The target is Mgl repressor and galactose ultrainduction factor, a gene regulator from Gammaproteobacteria. Its site is a largely hydrophobic surface formed by two helices and the strands and loops between them.

Target sequence: MSTINDVSRLAGVSKATVSRVLSGSRGVKEASRLAVLRAVDELNYRPNVIAQSLLSQSTGCIGVICAMDNINQTTGYLYALEKQFSQHQKHLLLRFANTRTGVMSALDELSNGLCDDVLIIGARFPLEVESENVVLIDCPEAETVNSIQFDHVFAAETACNYLASQGGGRLR

Starting binder: SKRKRIKALKKMIAEAFLSILEQYLKEVEKNGSEEEKSNARRPYSLFVSALEKGDFNGAARIFSIALALFKNFEKRIASQ

Structure prediction before any mutation:
């Protein structure tokens, strides 16, 4: 398998220059760009996710920790998220964890260079998450700066009030 | 920047929620009463409007209401 070192050697430029050419950065001499592209073609070089991560300081991976037991609702979220991530050239890395310790362990694992950001969905236990890279979805007993919180009591009350105003009677 | 990345992520999440609401509308249009169809269309409109204003917290609240209404619709269909 060809490596970025092989491309650098064959093109006669630094690995940093190879990286800049492959990422589409400005400020690379035309001769160097052409040499890199010829080397890539000759070697049939295919960068992998790890090599791309080193070049861009980004993995393009978004972690998702599913902390809820309702498989039907979980499946709906995951399908919708994966579709949107894929459309934006992102990869979804999935973990299931239904305890505080399990969630925090998964978060540590995913945040250790694997994922740029992490979503935690549906935890029904306290979490203290201070990372700006973490988004909480439907975690009513947790706090962070980047929460997308549902208000299930407010939503139920609002839905009941709406149905009552349409002559549906009292719900709850 | 980190701020720009998180904003883009929140937008992708909001678009995922929108597609869930579109799936809900599709199911209600197929099997719903006229009242149920109207009840599905309104949260969808409000959600889109909230997103156009950049009101992600408002959009999340609207999505919560839509999920509650969809859950009631699913219960009715399942009981037939």
């Amino acid at each position: 398998m060809s490596t970025i070192n092989d491309v650098s050697r064959l093109a006669g430029v630094s690995k940093a220059t190879v990286s800049r050419v492959l990422s589409g950065s400005r400020g690379v001499k035309e001769a160097s760009r052409l040499a890199v592209l010829r080397a890539v073609d000759e070697l049939n070089y295919r960068p992998n996710v790890i090599a791309q991560s080193l070049l861009s300081q980004s993995t393009g991976c978004i972690g998702v920790i599913c902390a809820m037991d309702n498989i039907n609702q979980t499946t709906g979220y995951l399908y919708a998220l994966e579709k949107q991530f894929s459309q934006h050239q992102k990869h979804l890395l999935l973990r299931f964890a239904n305890t505080r310790t399990g969630v925090m362990s998964a978060l540590d694992e995913l945040s250790n260079g694997l994922c740029d950001d992490v979503l935690i969905i549906g935890a029904r236990f306290p979490l203290e998450v201070e990372s700006e890279n973490v988004v909480l979805i439907d975690c009513p007993e947790a706090e962070t700066v980047n929460s997308i919180q549902f208000d299930h009591v407010f939503a139920a009350e609002t839905a009941c009030n709406y149905l009552a105003s349409q002559g549906g009677g009292r719900l709850r | 920047s980190k701020r720009k990345r998180i904003k883009a992520l929140k937008k992708m999440i909001a678009e995922a929620f929108l597609s869930i609401l579109e799936q809900y509308l599709k199911e209600v249009e197929k099997n719903g009463s006229e009242e149920e169809k109207s009840n599905a269309r309104r949260p969808y409109s409000l959600f889109v409007s909230a997103l156009e204003k950049g009101d992600f917290n408002g959009a999340a609240r609207i999505f919560s209401i839509a999920l509650a209404l969809f859950k009631n619709f699913e219960k009715r269909i399942a009981s037939q």

All structures and outcomes here are computed, and real binding may differ. Mutations are always in the three-helix binder, and the residues they contact are the target's. Each mutant is built on and compared with the best design so far, the incumbent.

We begin with I13M and L69E. I13, on helix 1, rests against L119, I137 and I148, while L69, on helix 3, grazes A159. The mutant ranks far worse, and the model cannot place it reliably. Reshaping a hydrophobic contact or adding charge near alanine could be responsible.

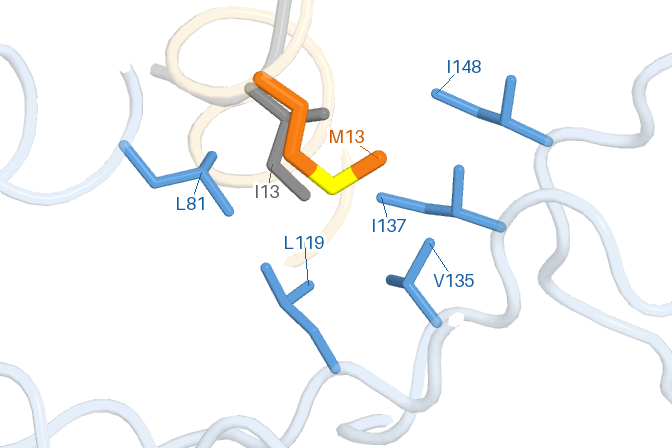
I13M beside target L119, I137 and I148, with the old side chain gray, the new one orange and target residues blue. Throughout, dashed lines are the polar contacts of just the one model drawn; a bond that most other predictions lack is treated as absent in the text.

Next come A16D, E35N and F63H. A16 sits against A80 and L81, F63 against Y77 and F150, and E35, on helix 2, brushes Q166. The modelled interface deteriorates sharply, leaving no trustworthy pose. Aspartate and histidine plausibly suit these nonpolar surroundings poorly.

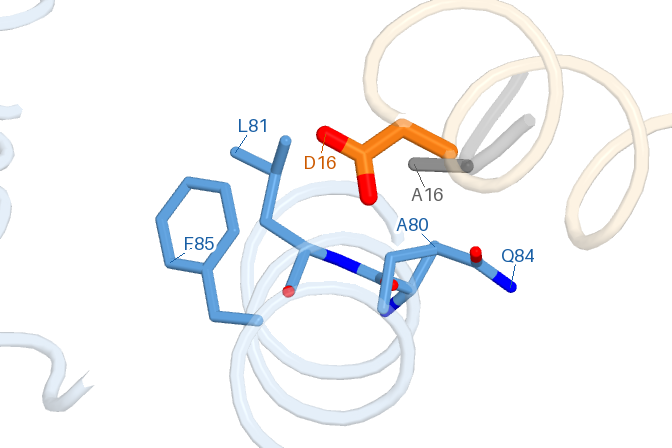
A16D laid onto the earlier design's pose, near target A80 and L81.

I20V and A60G trim two side chains. I20 touches Y77 and A80, and A60 skims I148, Q149 and F150. This mutant ranks far better and becomes the incumbent. V20 keeps Y77, and binder N57 and R61 gain hydrogen bonds to the backbone of Q149. Less bulk may let helix 3 settle against that loop, though neither mutation is tested alone.

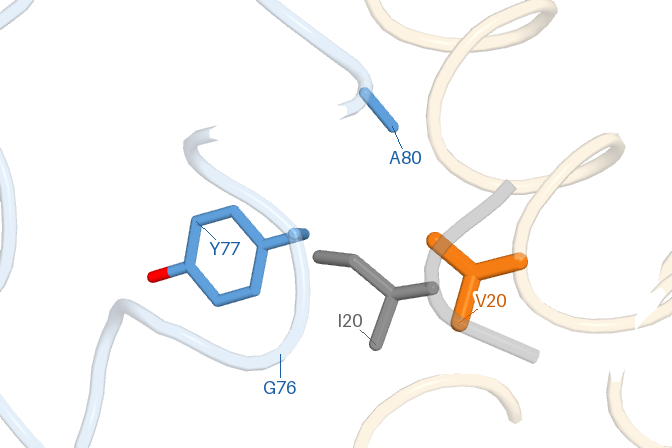
I20V with target G76, Y77 and A80.

R5K alters a salt bridge to D117 and a hydrogen bond to N133, while G60H changes the glycine beside I148 to F150. Predicted binding is much weaker, with no dependable pose. Histidine may crowd the loop, and lysine may not reproduce arginine's hydrogen bonds.

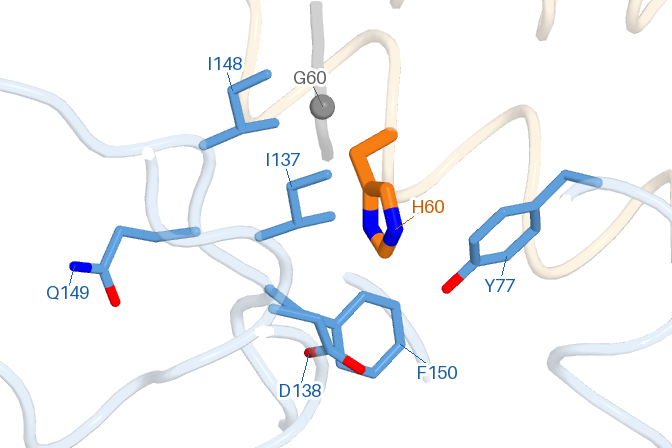
G60H near target I148, Q149 and F150.

I6V and R42A shorten residues touching E132, N133 and V135, and Y162, respectively. The ranking is essentially unchanged, so the incumbent stays. V6 contacts N133 and N146, while A42 has no steady partner, suggesting that R42's contact is dispensable.

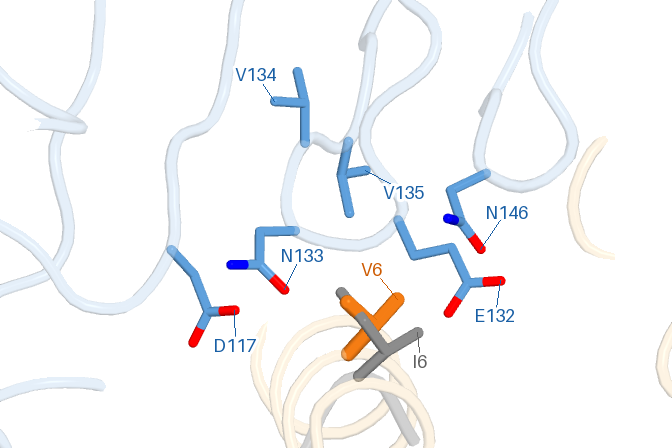
I6V with target E132, N133, V135 and N146.

K2T, M12I and V20Q all fall on helix 1, where K2 brushes E132 and N133, M12 lies on F85 and H88, and V20 meets Y77. The mutant scores far below the incumbent. T2 touches E132 and I12 adds Q84, but Q20 trades Y77 for G76. Losing nonpolar cover on that ring may matter.

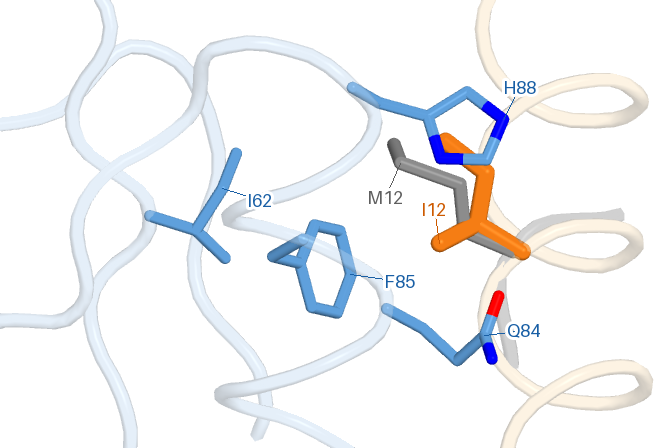
M12I with target Q84, F85 and H88.

F17Y adds a hydroxyl to a ring lying against Y77 and F150, and E35I replaces a marginal contact with L163 and Q166. The modelled interaction gets much weaker. Y17 keeps both partners and I35 touches Q166, but binder S64 loses its hydrogen bond to D151's backbone. The hydroxyl may be awkward among hydrophobic neighbors.

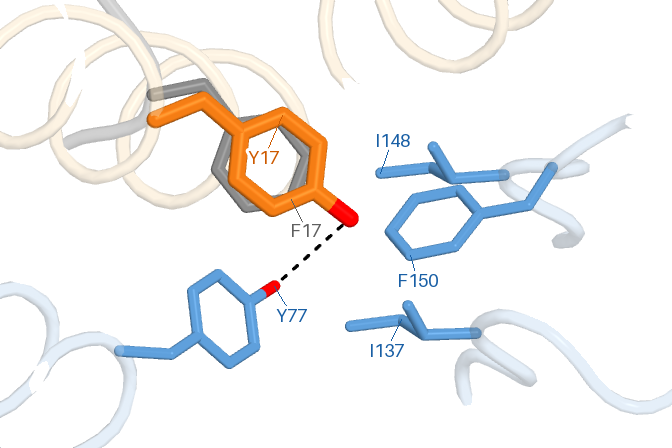
F17Y with target Y77 and F150.

N39K changes a residue touching Y162, and R61M one that runs along Q149, F150 and D151. The result ranks worse. Both new side chains keep those partners, and the backbone hydrogen bond to Q149 survives, so the contacts offer little explanation.

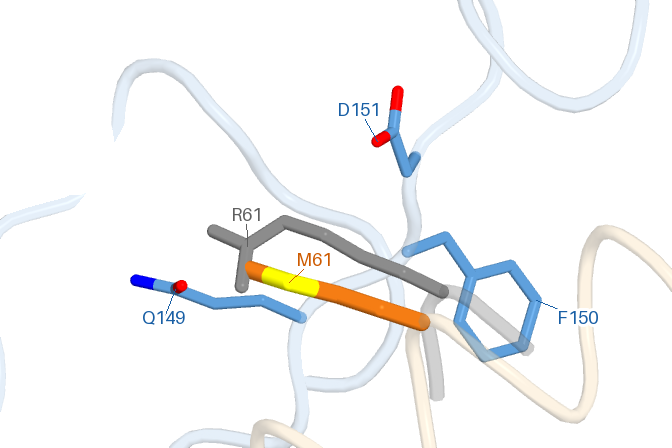
R61M with target Q149, F150 and D151.

On helix 3, F63L and L67V shrink residues covering Y77 and F150, and G76 and Y77, respectively. The modelled interface deteriorates badly. Both replacements merely graze Y77, the pose shifts, and hydrogen bonds to Q149 and D151 are lost. Together they probably leave the aromatic patch underfilled.

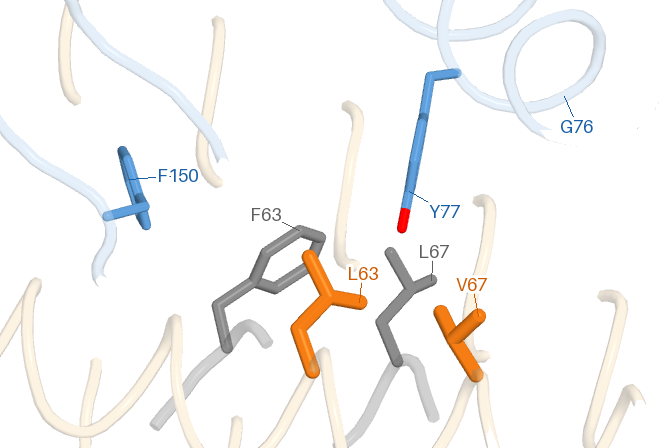
F63L and L67V with target G76, Y77 and F150.

R42L changes a contact with Y162, and S64R replaces a serine that touches F150 and hydrogen-bonds to D151's backbone. The mutant is predicted to bind far more weakly. L42 moves to L163, and R64 forms a salt bridge with D138 but approaches positively charged R124. The pose shifts, perhaps to accommodate arginine's bulk and charge.

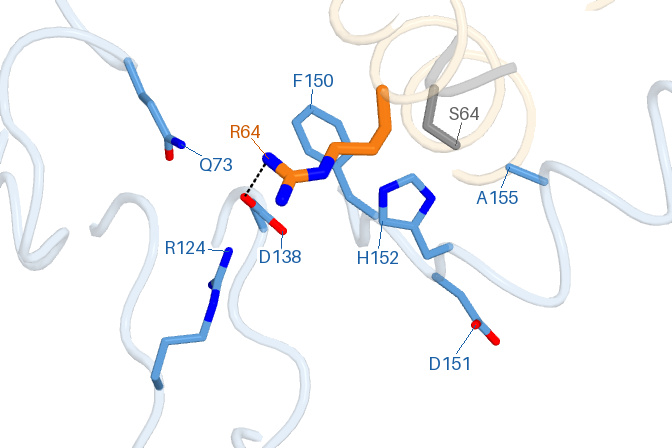
S64R with target R124, D138, F150 and H152.

E15T and N39W alter residues touching Q84 and Y162, respectively. The pair scores below the incumbent. Each keeps its partner, while binder R61 loses some contact with Q149. The cause is unclear, but the larger ring finds no additional partner.

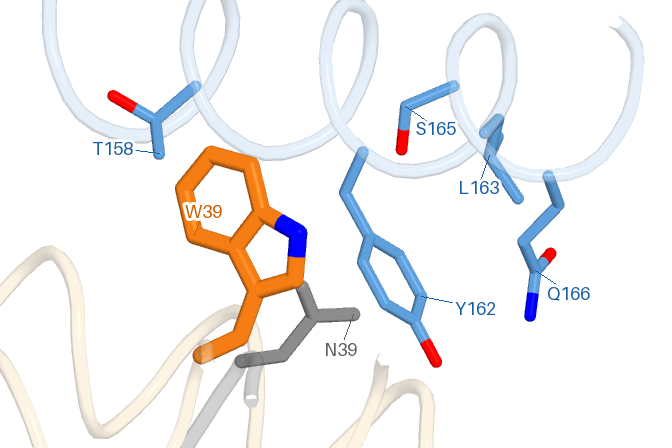
N39W near target Y162.

I13L changes the residue nestled among L81, L119, V135, I137 and I148, and L67E the one over G76 and Y77. The modelled interaction weakens greatly. L13 loses L81 and V135, and E67 hydrogen-bonds to Y77, which binder V20 no longer covers. That bond may be poor compensation for lost hydrophobic contact.

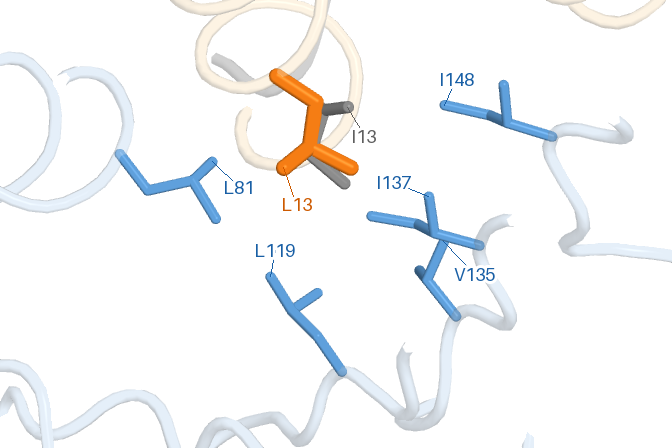
I13L with target L81, L119, V135, I137 and I148.

M12L, E35D and F63Y are conservative changes at contacts with F85 and H88, the fringe of L163 and Q166, and Y77 and F150, respectively. The mutant ranks far worse. L12 and Y63 retain their partners, D35 loses touch, and binder L9 leaves I62 and F85. Branching at 12 may disturb neighboring packing, or the new hydroxyl may be hard to bury.

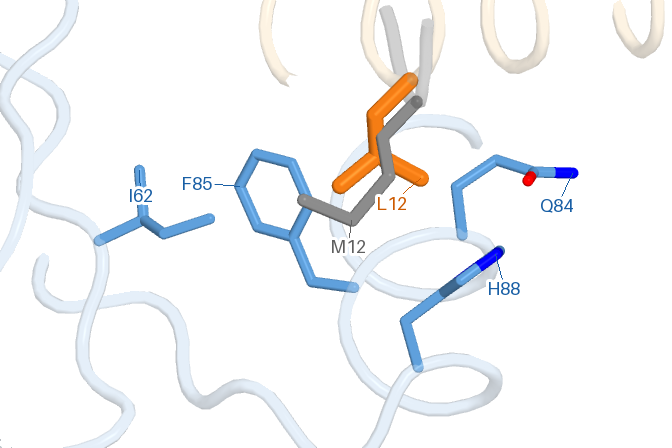
M12L with target I62, Q84, F85 and H88.

R5L and K10E replace positive residues on helix 1. R5 engages D117 and N133, and K10 hydrogen-bonds to V145's backbone. Predicted binding falls steeply, and the pose becomes uncertain. Neither new side chain can donate those hydrogen bonds, and the charge change likely suits this acidic edge poorly.

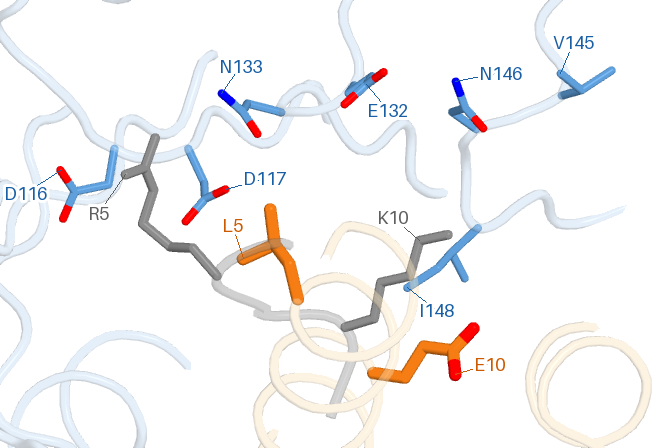
K10E and R5L with target D117, E132, N133 and V145.

I65A shortens a residue against F154, A155 and T158, while N72I replaces one with no steady contact. The modelled interface improves, and both mutations are carried forward. A65 still touches F154 and T158, and I72 reaches A159, Y162 and L163. This added hydrophobic contact is a plausible source of the gain, though alanine may also ease the fit.

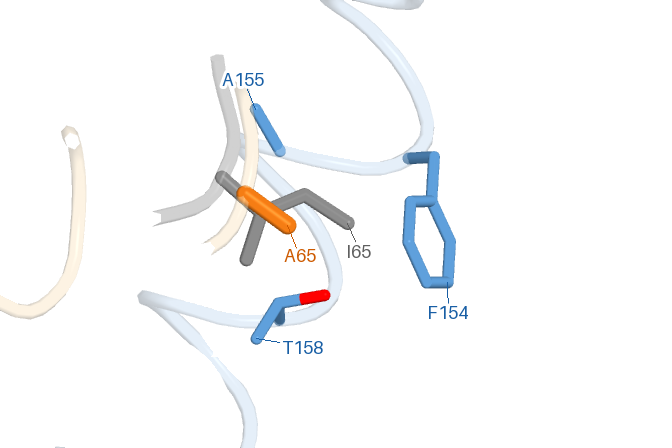
I65A with target F154, A155 and T158.

I13A, F17M and S64P change the residue in the pocket around L119, the ring against Y77, I137 and F150, and the serine bonded to D151's backbone. The mutant ranks better, and all three are kept. A13 gives up the pocket but makes a backbone hydrogen bond to Y77, M17 contacts Y77, I148 and F150, and P64 meets F150 and A155. Smaller or more flexible side chains may let helix 1 reseat, but their individual contributions are unknown.

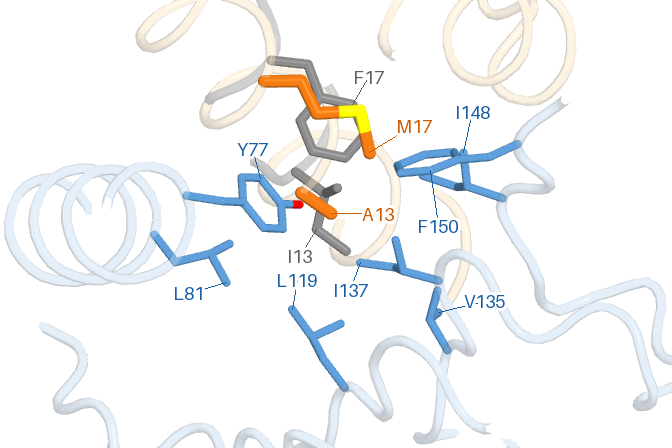
I13A and F17M with target Y77, L119, I148 and F150.

That mutant is the overall best. It carries I13A, F17M, I20V, A60G, S64P, I65A and N72I, and ranks far above the start, with a confidently predicted interface.

Final binder: SKRKRIKALKKMAAEAMLSVLEQYLKEVEKNGSEEEKSNARRPYSLFVSALEKGDFNGAGRIFPAALALFKIFEKRIASQ

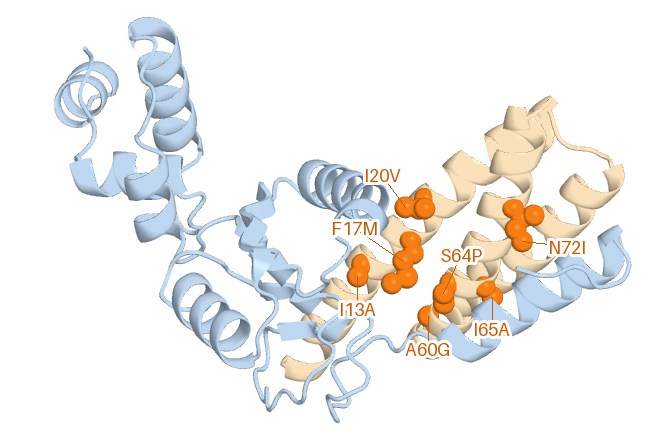
The final complex, with the target pale blue, the binder pale orange and side chains that differ from the start as orange spheres.

Since the mutations came in groups, advice on any single position is an inference. The predictions favor nonpolar cover for target Y77 and F150, supplied by binder A16, M17, V20, F63 and P64, with leucine retained at 67. Binder L9 and M12 cover the patch around target I62, L119 and F85, and a hydrophobic residue at 72 extends the interface to Y162 and L163. Small side chains appear to suit binder positions 13, 60, 64 and 65.

At the edges, the predictions favor keeping binder R5 by target D117, K10 by V145, and N57 and R61 along Q149 to D151. They argue against charged or polar side chains at binder positions 16, 20 and 67, added hydroxyls at 17 and 63, and bulk at 60 or 64.